# Changing a minibinder against an anticodon-binding domain protein

The target, an anticodon-binding domain-containing protein from Rhodobacterales: MAQMTAALVREQGVTFAVVIVKNHVVQSQQQSTATIRAVSASLGCPLVVLMGETNKQLRGNRSDVVRFVANLNPARLPWKKWTV

The starting binder, 93 residues long: MSKEKKLILEFLKAAVEVYKEMKGGKEASIVPAANNGYALLLEDKNGDAVAVNSDDIPLKEIKEILKEKGNKEKMKELIKEFIKKIISESENQ

The predicted pose of the binder on its target:
């Protein structure tokens, strides 16, 4: 019943997921770490970037991917709703 | 470049240097953000990263500190507090 908005992206041979979360989740390192682990397991994708719903803060488990996502226009991502 | 954008950029440049001196910090940089702004990218020694949009910097407090002569130490303390808020739940034990 719970849904998440996420985009599964492949760029230059690297596959990663971008997930929209509530701002309070991305503002907390502890909640972000737990969410990244859960999303990674659910999608089968080890590289995850969380994007706060206002797109003011990103957290992820690999810095080059976070840097890439920070520079993206979010409207260009292949957003889908996923059931968790 | 607007006056506020220049202030933001100078604050972020100083924050990069402060973060590199702090325990747990591996790398910091300023990156372009999709909204024609900037973000501060902080990487810890575990490889985890956070990017914080420049909209979240304490611009009002920056402007107040800049009215004072000899304001470098106050600015440095403001930067440290800003960084600590970003990383507080992972580093402040």
């Amino acid at each position: 019943m719970a849904q998440m908005t996420a985009a599964l992206v492949r760029e230059q041979g690297v596959t990663f997921a971008v997930v929209i979360v509530k701002n309070h989740v991305v503002q907390s390192q502890q909640q972000s770490t737990a969410t990244i682990r859960a999303v990674s397991a659910s999608l089968g994708c080890p590289l995850v970037v969380l994007m706060g719903e206002t797109n003011k803060q990103l957290r992820g488990n690999r810095s080059d991917v976070v840097r890439f996502v920070a520079n993206l226009n979010p409207a260009r991502l292949p957003w889908k709703k996923w059931t968790v | 470049m607007s006056k506020e954008k220049k202030l933001i950029l100078e604050f972020l440049k100083a924050a990069v240097e402060v973060y590199k001196e702090m325990k747990g910090g591996k790398e910091a940089s300023i990156v372009p953000a999709a909204n024609n702004g900037y973000a501060l990218l902080l990487e810890d020694k575990n490889g985890d990263a956070v990017a914080v949009n420049s909209d979240d910097i304490p611009l009002k407090e920056i402007k107040e500190i800049l009215k004072e002569k000899g304001n470098k130490e106050k600015m440095k303390e403001l930067i440290k507090e800003f960084i600590k808020k970003i990383i507080s739940e992972s580093e402040n034990q």

The site includes the target's strand from Gln57 to Gly60, a helical stretch from Ser63 to Asn71, and a patch from Gln27 to Gln31. The binder's third strand pairs with the target strand, while its first two lie against the helix.

All structures and binding outcomes here are computed; none is measured. Each design is made from, and compared with, the best so far: the incumbent.

## Val31 to Ile

Is changing Val31 to Ile deleterious to binding?

Prediction: No, it is advantageous.

Both side chains pack against target Arg67 from the binder's first strand. Isoleucine's extra carbon may cover more of the arginine's nonpolar stem. This design becomes the incumbent.

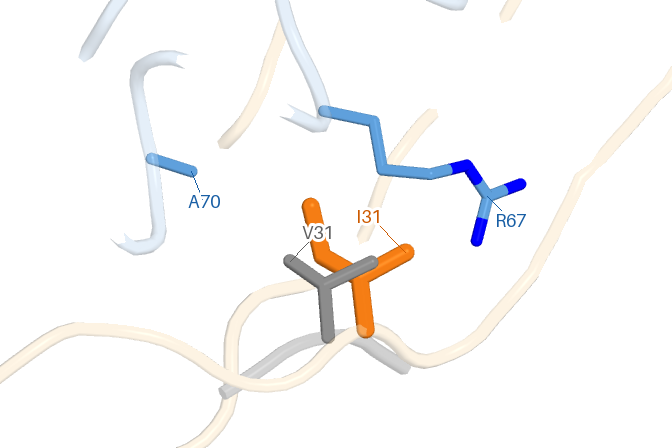
Val31 to Ile beside target Arg67 and Ala70, with the old side chain gray, the new one orange and target residues blue. Here and below, any dashes link polar atoms that lie close in one sampled model; the text follows the consensus of the predictions, so the two can differ.

## Ala34 to Pro

Does Ala34 to Pro tend to improve or spoil binding?

Prediction: It tends to spoil it.

Ala34, in the first strand, shares a backbone hydrogen bond with target Ala70. Proline only grazes target Ala70 and Leu72, and binder Pro32 leaves target Asn71. Proline's constrained backbone and missing amide hydrogen probably suit this spot poorly. Alanine stays.

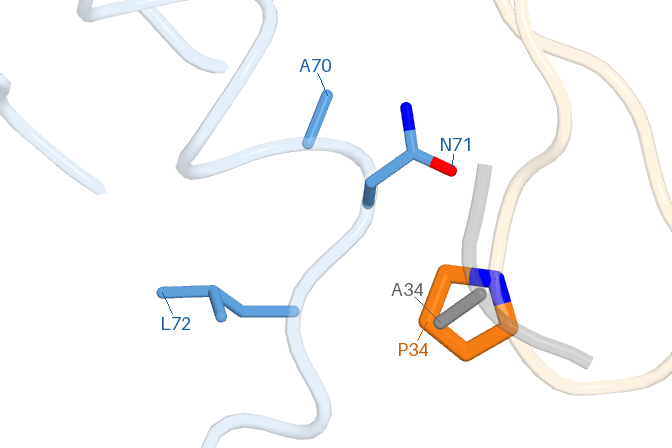
Ala34 to Pro, with target Ala70, Asn71 and Leu72.

## Leu41 to Phe

Does Leu41 to Phe make the binder hold the target better?

Prediction: No, it binds far worse.

Leu41 reaches from the second strand to target Val66 and Arg67. With phenylalanine, no reliable complex emerges. A rigid ring may fit badly against this helix, and leucine is kept.

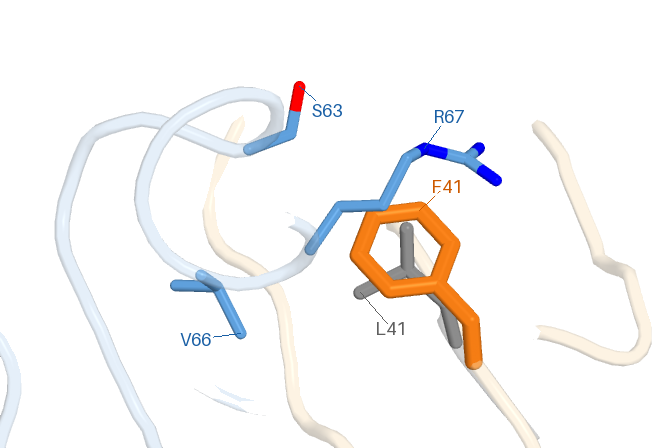
Leu41 to Phe, with target Ser63, Val66 and Arg67.

## Gly47 to Asp

Is Gly47 to Asp harmful to binding?

Prediction: No, it is beneficial.

Gly47, in the third strand, merely brushes target Asn61, Arg62 and Ser63. Aspartate makes backbone hydrogen bonds with target Arg62 and Ser63, packs against Arg62, and bonds through its side chain to Ser63. A short carboxylate suits the start of a helix, which may outweigh repulsion from nearby target Asp64. This is the new incumbent.

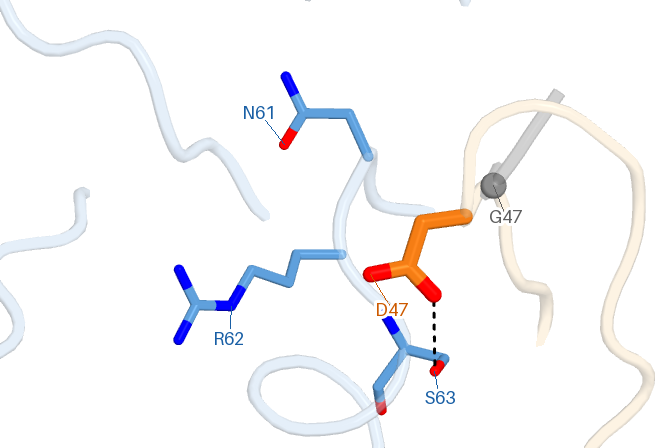
Gly47 to Asp, with target Asn61, Arg62 and Ser63.

## Ser90 to Glu

Would Ser90 to Glu improve binding or spoil it?

Prediction: It seems to do neither.

Ser90, in the binder's tail, has no lasting contact with the target. Glutamate just reaches target Gln29 and Gln30, apparently too lightly to matter. The incumbent stands.

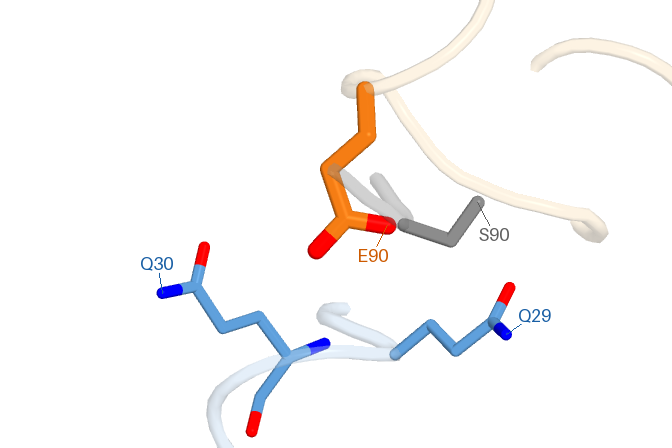
Ser90 to Glu near target Gln29 and Gln30, with the old binder laid onto the new pose.

## Ala34 to Pro, Asp47 to Gly and Ile87 to Thr

Do Ala34 to Pro, Asp47 to Gly and Ile87 to Thr together strengthen binding?

Prediction: No, binding falls steeply.

Position 34 loses its bond to target Ala70, and position 47 its bonds to target Arg62 and Ser63. Thr87, in the third helix, skims target Gln29 as isoleucine does, and also Arg59. The first two changes are likely culprits, given their separate results, but the blame cannot be divided. None is kept.

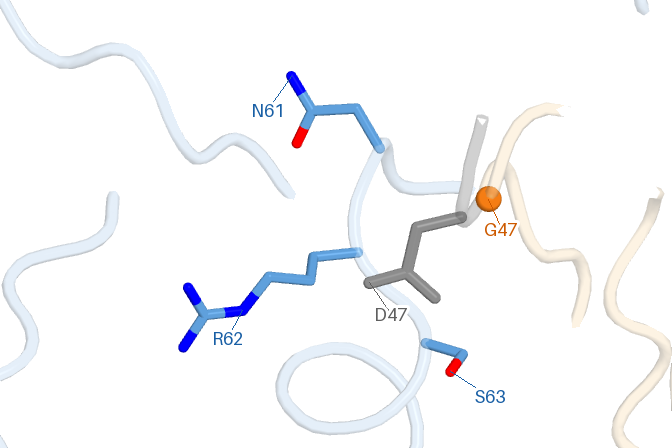
Asp47 to Gly, with target Asn61, Arg62 and Ser63.

## Ala34 to Pro, with Asp47 present

Is Ala34 to Pro alone deleterious in the incumbent that carries Asp47?

Prediction: Yes, severely so.

Proline trades the backbone bond with target Ala70 for packing against target Leu72, and binder Asp47 loses a bond to the backbone of target Ser63. New contacts appear, including a salt bridge from binder Glu43 to target Arg67, but they apparently cannot compensate. Alanine stays.

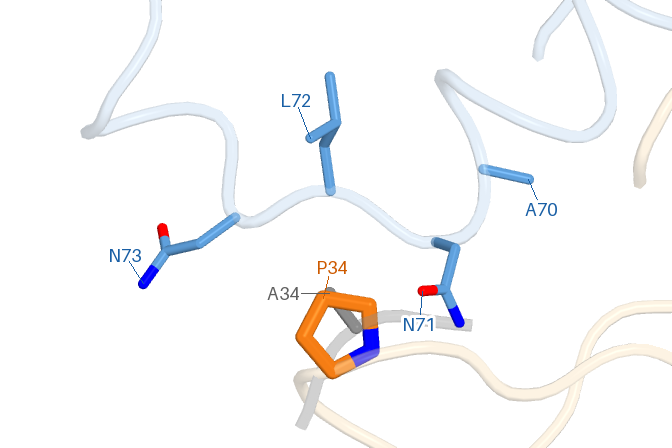
Ala34 to Pro, with target Ala70, Asn71, Leu72 and Asn73.

## Ala34 to Pro, Leu41 to Phe and Ile86 to Val

Do Ala34 to Pro, Leu41 to Phe and Ile86 to Val jointly improve or spoil binding?

Prediction: They spoil it badly.

The bond to target Ala70 is lost again. Phe41 does pack against target Ser63, Val66 and Arg67 here, but binder Ile31 loses Arg67, possibly crowded away. Val86, in the third helix, retains isoleucine's backbone bond to target Arg59. Its own effect cannot be read beside two changes already unfavorable alone. All three are dropped.

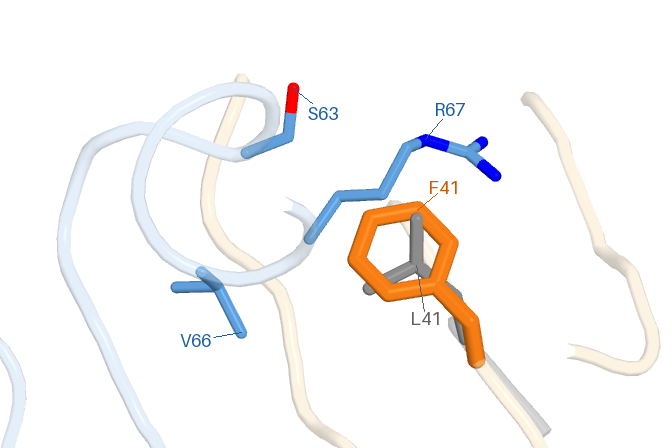
Leu41 to Phe, with target Ser63, Val66 and Arg67.

## Ala34 to Ile, Glu43 to His and Asp44 to Asn

Does combining Ala34 to Ile, Glu43 to His and Asp44 to Asn give better binding?

Prediction: No, much worse.

In the incumbent, Ala34 bonds to target Ala70, while in the second strand Glu43 rests against target Ser63 and Asp44 grazes target Gln29. The new design has no dependable placement on the target, so the contacts cannot tell us which change is responsible. It is set aside.

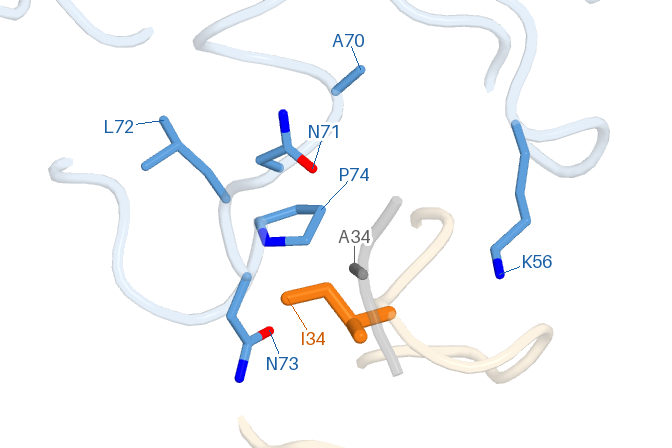
Ala34 to Ile, with target Lys56 and Ala70 through Pro74.

## Glu61 to Phe

Is Glu61 to Phe detrimental to binding?

Prediction: Yes, strongly.

Neither residue makes a steady target contact from the binder's second helix. Yet binder Asn53 loses its backbone bond to target Lys56, and binder Asp47 one to the backbone of target Ser63. The effect seems indirect, and the contacts do not reveal its cause. Glutamate remains.

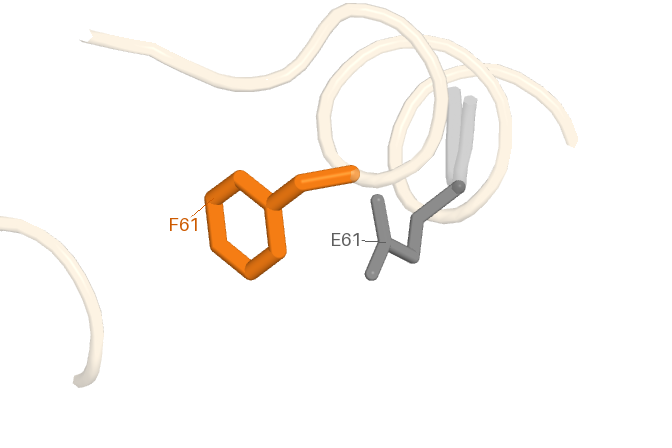
Glu61 to Phe, with no target residue close enough to draw.

## Ala34 to Glu, Ala49 to Pro and Ile87 to Met

Do Ala34 to Glu, Ala49 to Pro and Ile87 to Met tend to help or hurt binding?

Prediction: They hurt it greatly.

No credible complex emerges. The incumbent's Ala49 pairs with the backbone of target Gly60 and nestles against target Ser63 and Val66, so proline could disrupt the third strand's pairing. But Ala34, bonded to target Ala70, and Ile87, near target Gln29, change too, leaving the cause open. The incumbent holds.

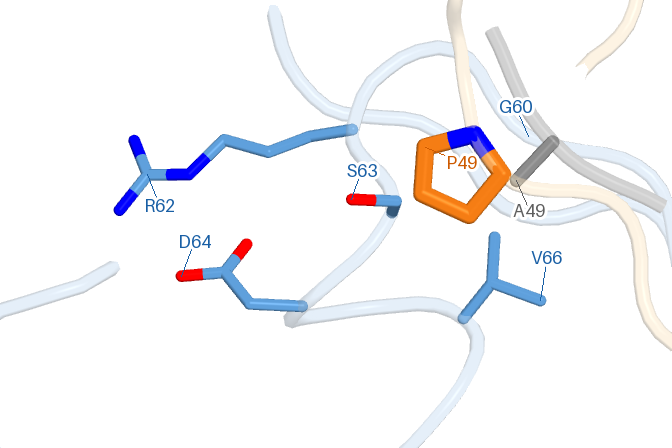
Ala49 to Pro, laid onto the earlier design's pose, with target Gly60, Arg62, Ser63, Asp64 and Val66.

## Glu91 to Ile

Does Glu91 to Ile raise binding?

Prediction: No, it lowers it.

Glu91, in the tail, lightly touches target Gln30; isoleucine finds no steady partner. Elsewhere, binder Asp47 loses its packing against target Arg62 and its side-chain bonds to target Ser63. That may account for the decline, though the link to the tail is unclear. Glutamate stays.

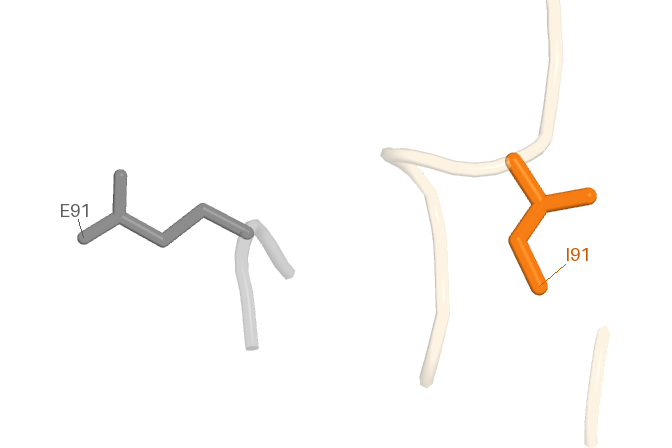
Glu91 to Ile, with the old binder laid onto the new pose and no target residue close enough to draw.

## Asn46 to Thr

Is Asn46 to Thr deleterious to binding?

Prediction: Yes, highly deleterious.

Asn46 only brushes target Asn61, too little contact to explain why threonine leaves no reliable complex. It does sit in the binder's turn just before Asp47, and asparagine can adopt backbone angles that branched threonine resists. The turn's shape may be what matters. Asparagine is retained.

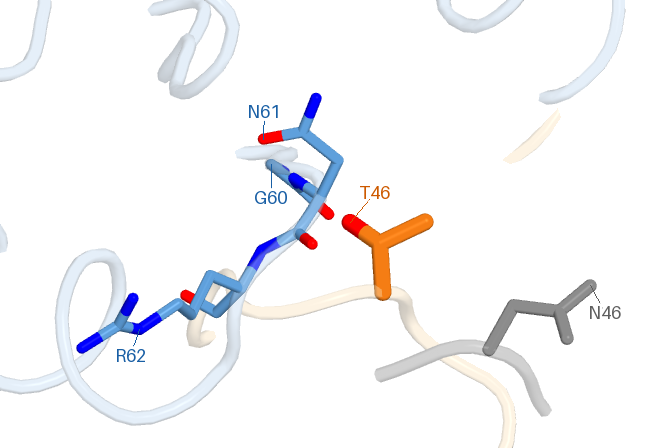
Asn46 to Thr, laid onto the earlier design's pose, with target Gly60, Asn61 and Arg62.

## Glu27 to Lys, Ile86 to Val and Ser88 to Gly

Do Glu27 to Lys, Ile86 to Val and Ser88 to Gly improve or spoil binding?

Prediction: They tend to improve it.

Loop position 27 has no steady target contact before or after. Val86 keeps the backbone bond to target Arg59 and adds one to target Gln57. Gly88 forms a backbone bond with target Gln29, where serine has no regular partner. Binder Ile87 also gains a backbone bond to target Arg59, although binder Val52 leaves target Gln57.

The end of the third helix and the tail seem to settle closer, but no single change can claim the credit. All three enter the new incumbent.

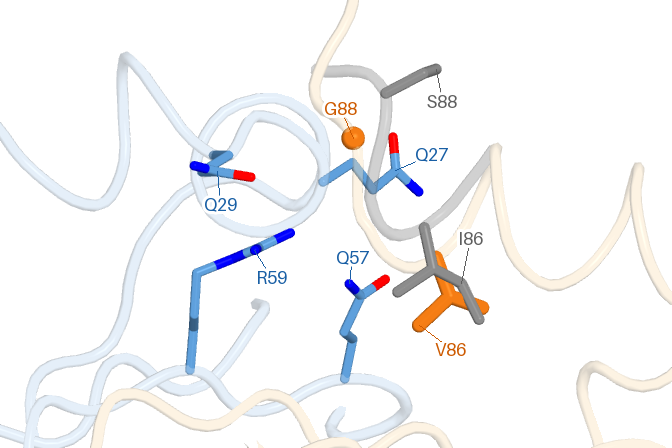
Ser88 to Gly and Ile86 to Val near target Gln27, Gln29, Gln57 and Arg59, with the old binder laid onto the new pose.

## Gly88 to His

Does Gly88 to His make binding stronger?

Prediction: No, far weaker.

Histidine packs against target Gln27 and Ser28 but gives up the backbone bond to target Gln29, and binder Asp47 loses a bond to target Ser63. Serine also lacks the Gln29 bond, which suggests that it depends on glycine's small size or flexibility. Glycine stays.

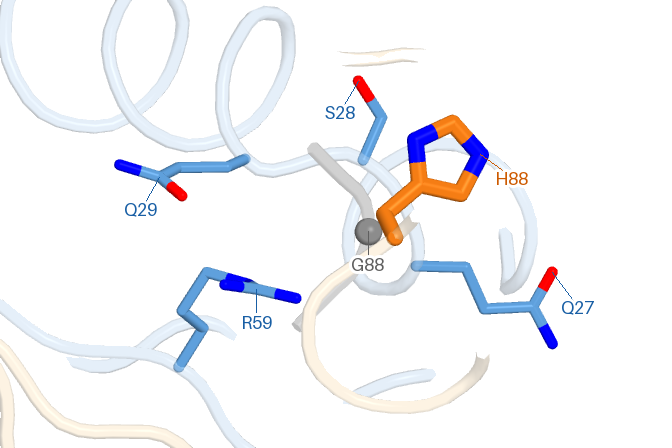
Gly88 to His, with target Gln27, Ser28, Gln29 and Arg59.

## Val50 to Trp

Is Val50 to Trp unfavorable for binding?

Prediction: Yes, it is unfavorable.

From the third strand, valine packs against target Gln57 and Arg59; tryptophan keeps only Arg59. Binder Asp48 gains a salt bridge to that arginine, but binder Ala34 and Asp47 lose bonds to the backbones of target Ala70 and Ser63, respectively. The large ring probably shifts the binder on the site. Valine is kept.

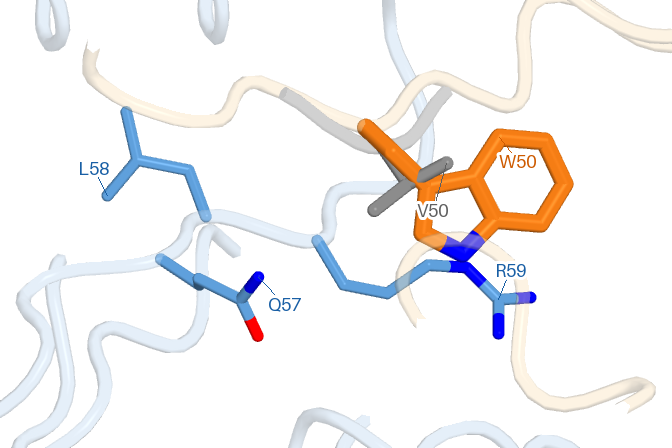
Val50 to Trp, with target Gln57, Leu58 and Arg59.

## Ile87 to Leu

Would Ile87 to Leu help binding or hinder it?

Prediction: It appears to do neither.

Both residues bond to target Arg59 through their backbone, so exchanging similar side chains plausibly matters little. The incumbent keeps isoleucine.

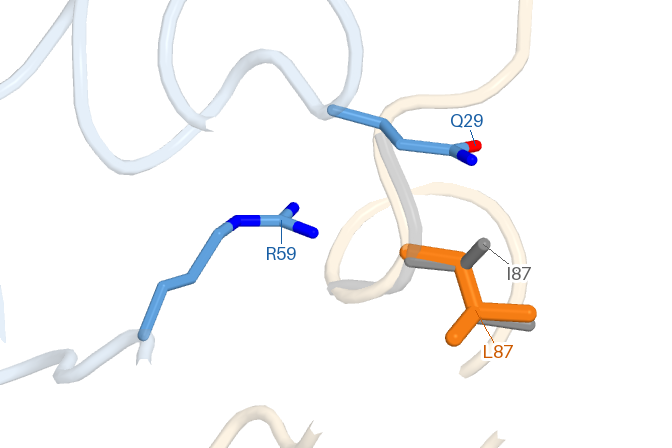
Ile87 to Leu, with target Gln29 and Arg59.

## Ala51 to Glu

Does Ala51 to Glu make the binder hold the target better?

Prediction: No, binding drops sharply.

Ala51, in the third strand, pairs with the backbone of target Leu58. With glutamate, there is no trustworthy pose. A longer, charged side chain is probably hard to accommodate among nonpolar target residues such as Leu58 and Val66. Alanine remains.

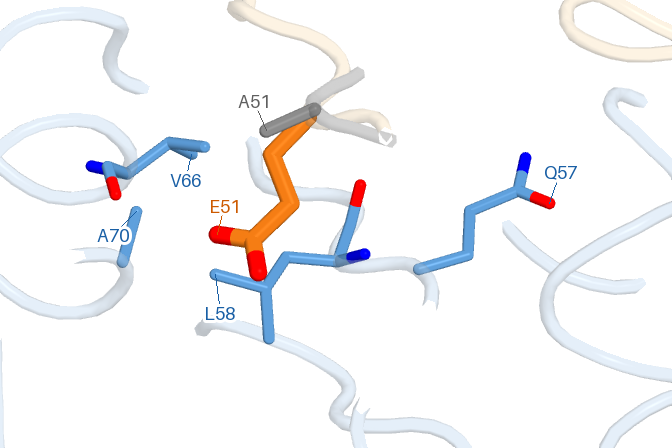
Ala51 to Glu, laid onto the earlier design's pose, with target Gln57, Leu58, Val66 and Ala70.

## What this target wants from a binder

The best design carries Glu27 to Lys, Val31 to Ile, Gly47 to Asp, Ile86 to Val and Ser88 to Gly. It is predicted to bind far better than the starting binder, with a confidently modelled interface.

Its sequence: MSKEKKLILEFLKAAVEVYKEMKGGKKASIIPAANNGYALLLEDKNDDAVAVNSDDIPLKEIKEILKEKGNKEKMKELIKEFIKKVIGESENQ

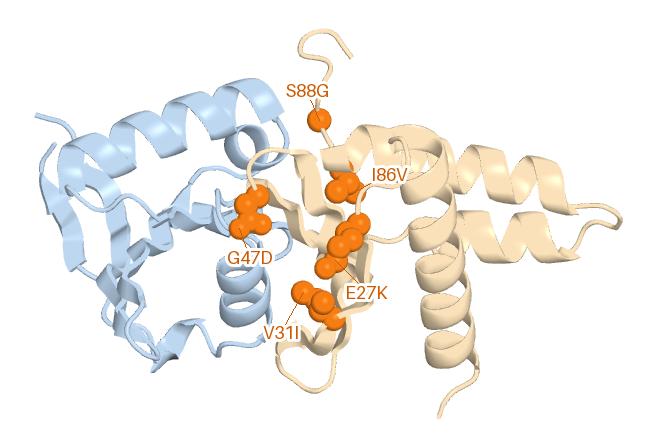
The final complex, with the target pale blue, the binder pale orange and side chains that differ from the start as orange spheres.

The predictions favor an interface built on backbone hydrogen bonds. Binder Ala49, Ala51 and Asn53 pair with target Gly60, Leu58 and Lys56, and binder Ala34 bonds to target Ala70. Small side chains appear to suit those three alanine positions.

For packing, they favor moderate aliphatic residues: binder Ile31 and Leu41 against target Arg67, with Leu41 also meeting Val66, and binder Val50 against target Gln57 and Arg59. At the start of the target helix, they favor binder Asp47 bonding to target Arg62 and Ser63, with Asn46 in the preceding turn. Near the binder's end, they favor backbone bonds from positions 86 and 87 to target Arg59, and glycine at 88 to meet target Gln29. Either isoleucine or leucine serves at 87.

In the binder, the predictions argue against proline at 34, aromatic bulk at 41, 50 or 88, glutamate at 51 and threonine at 46; proline at 49 is suspect but never tried alone. They also warn against phenylalanine at 61 and isoleucine at 91, which lower computed binding even without a steady contact with the target.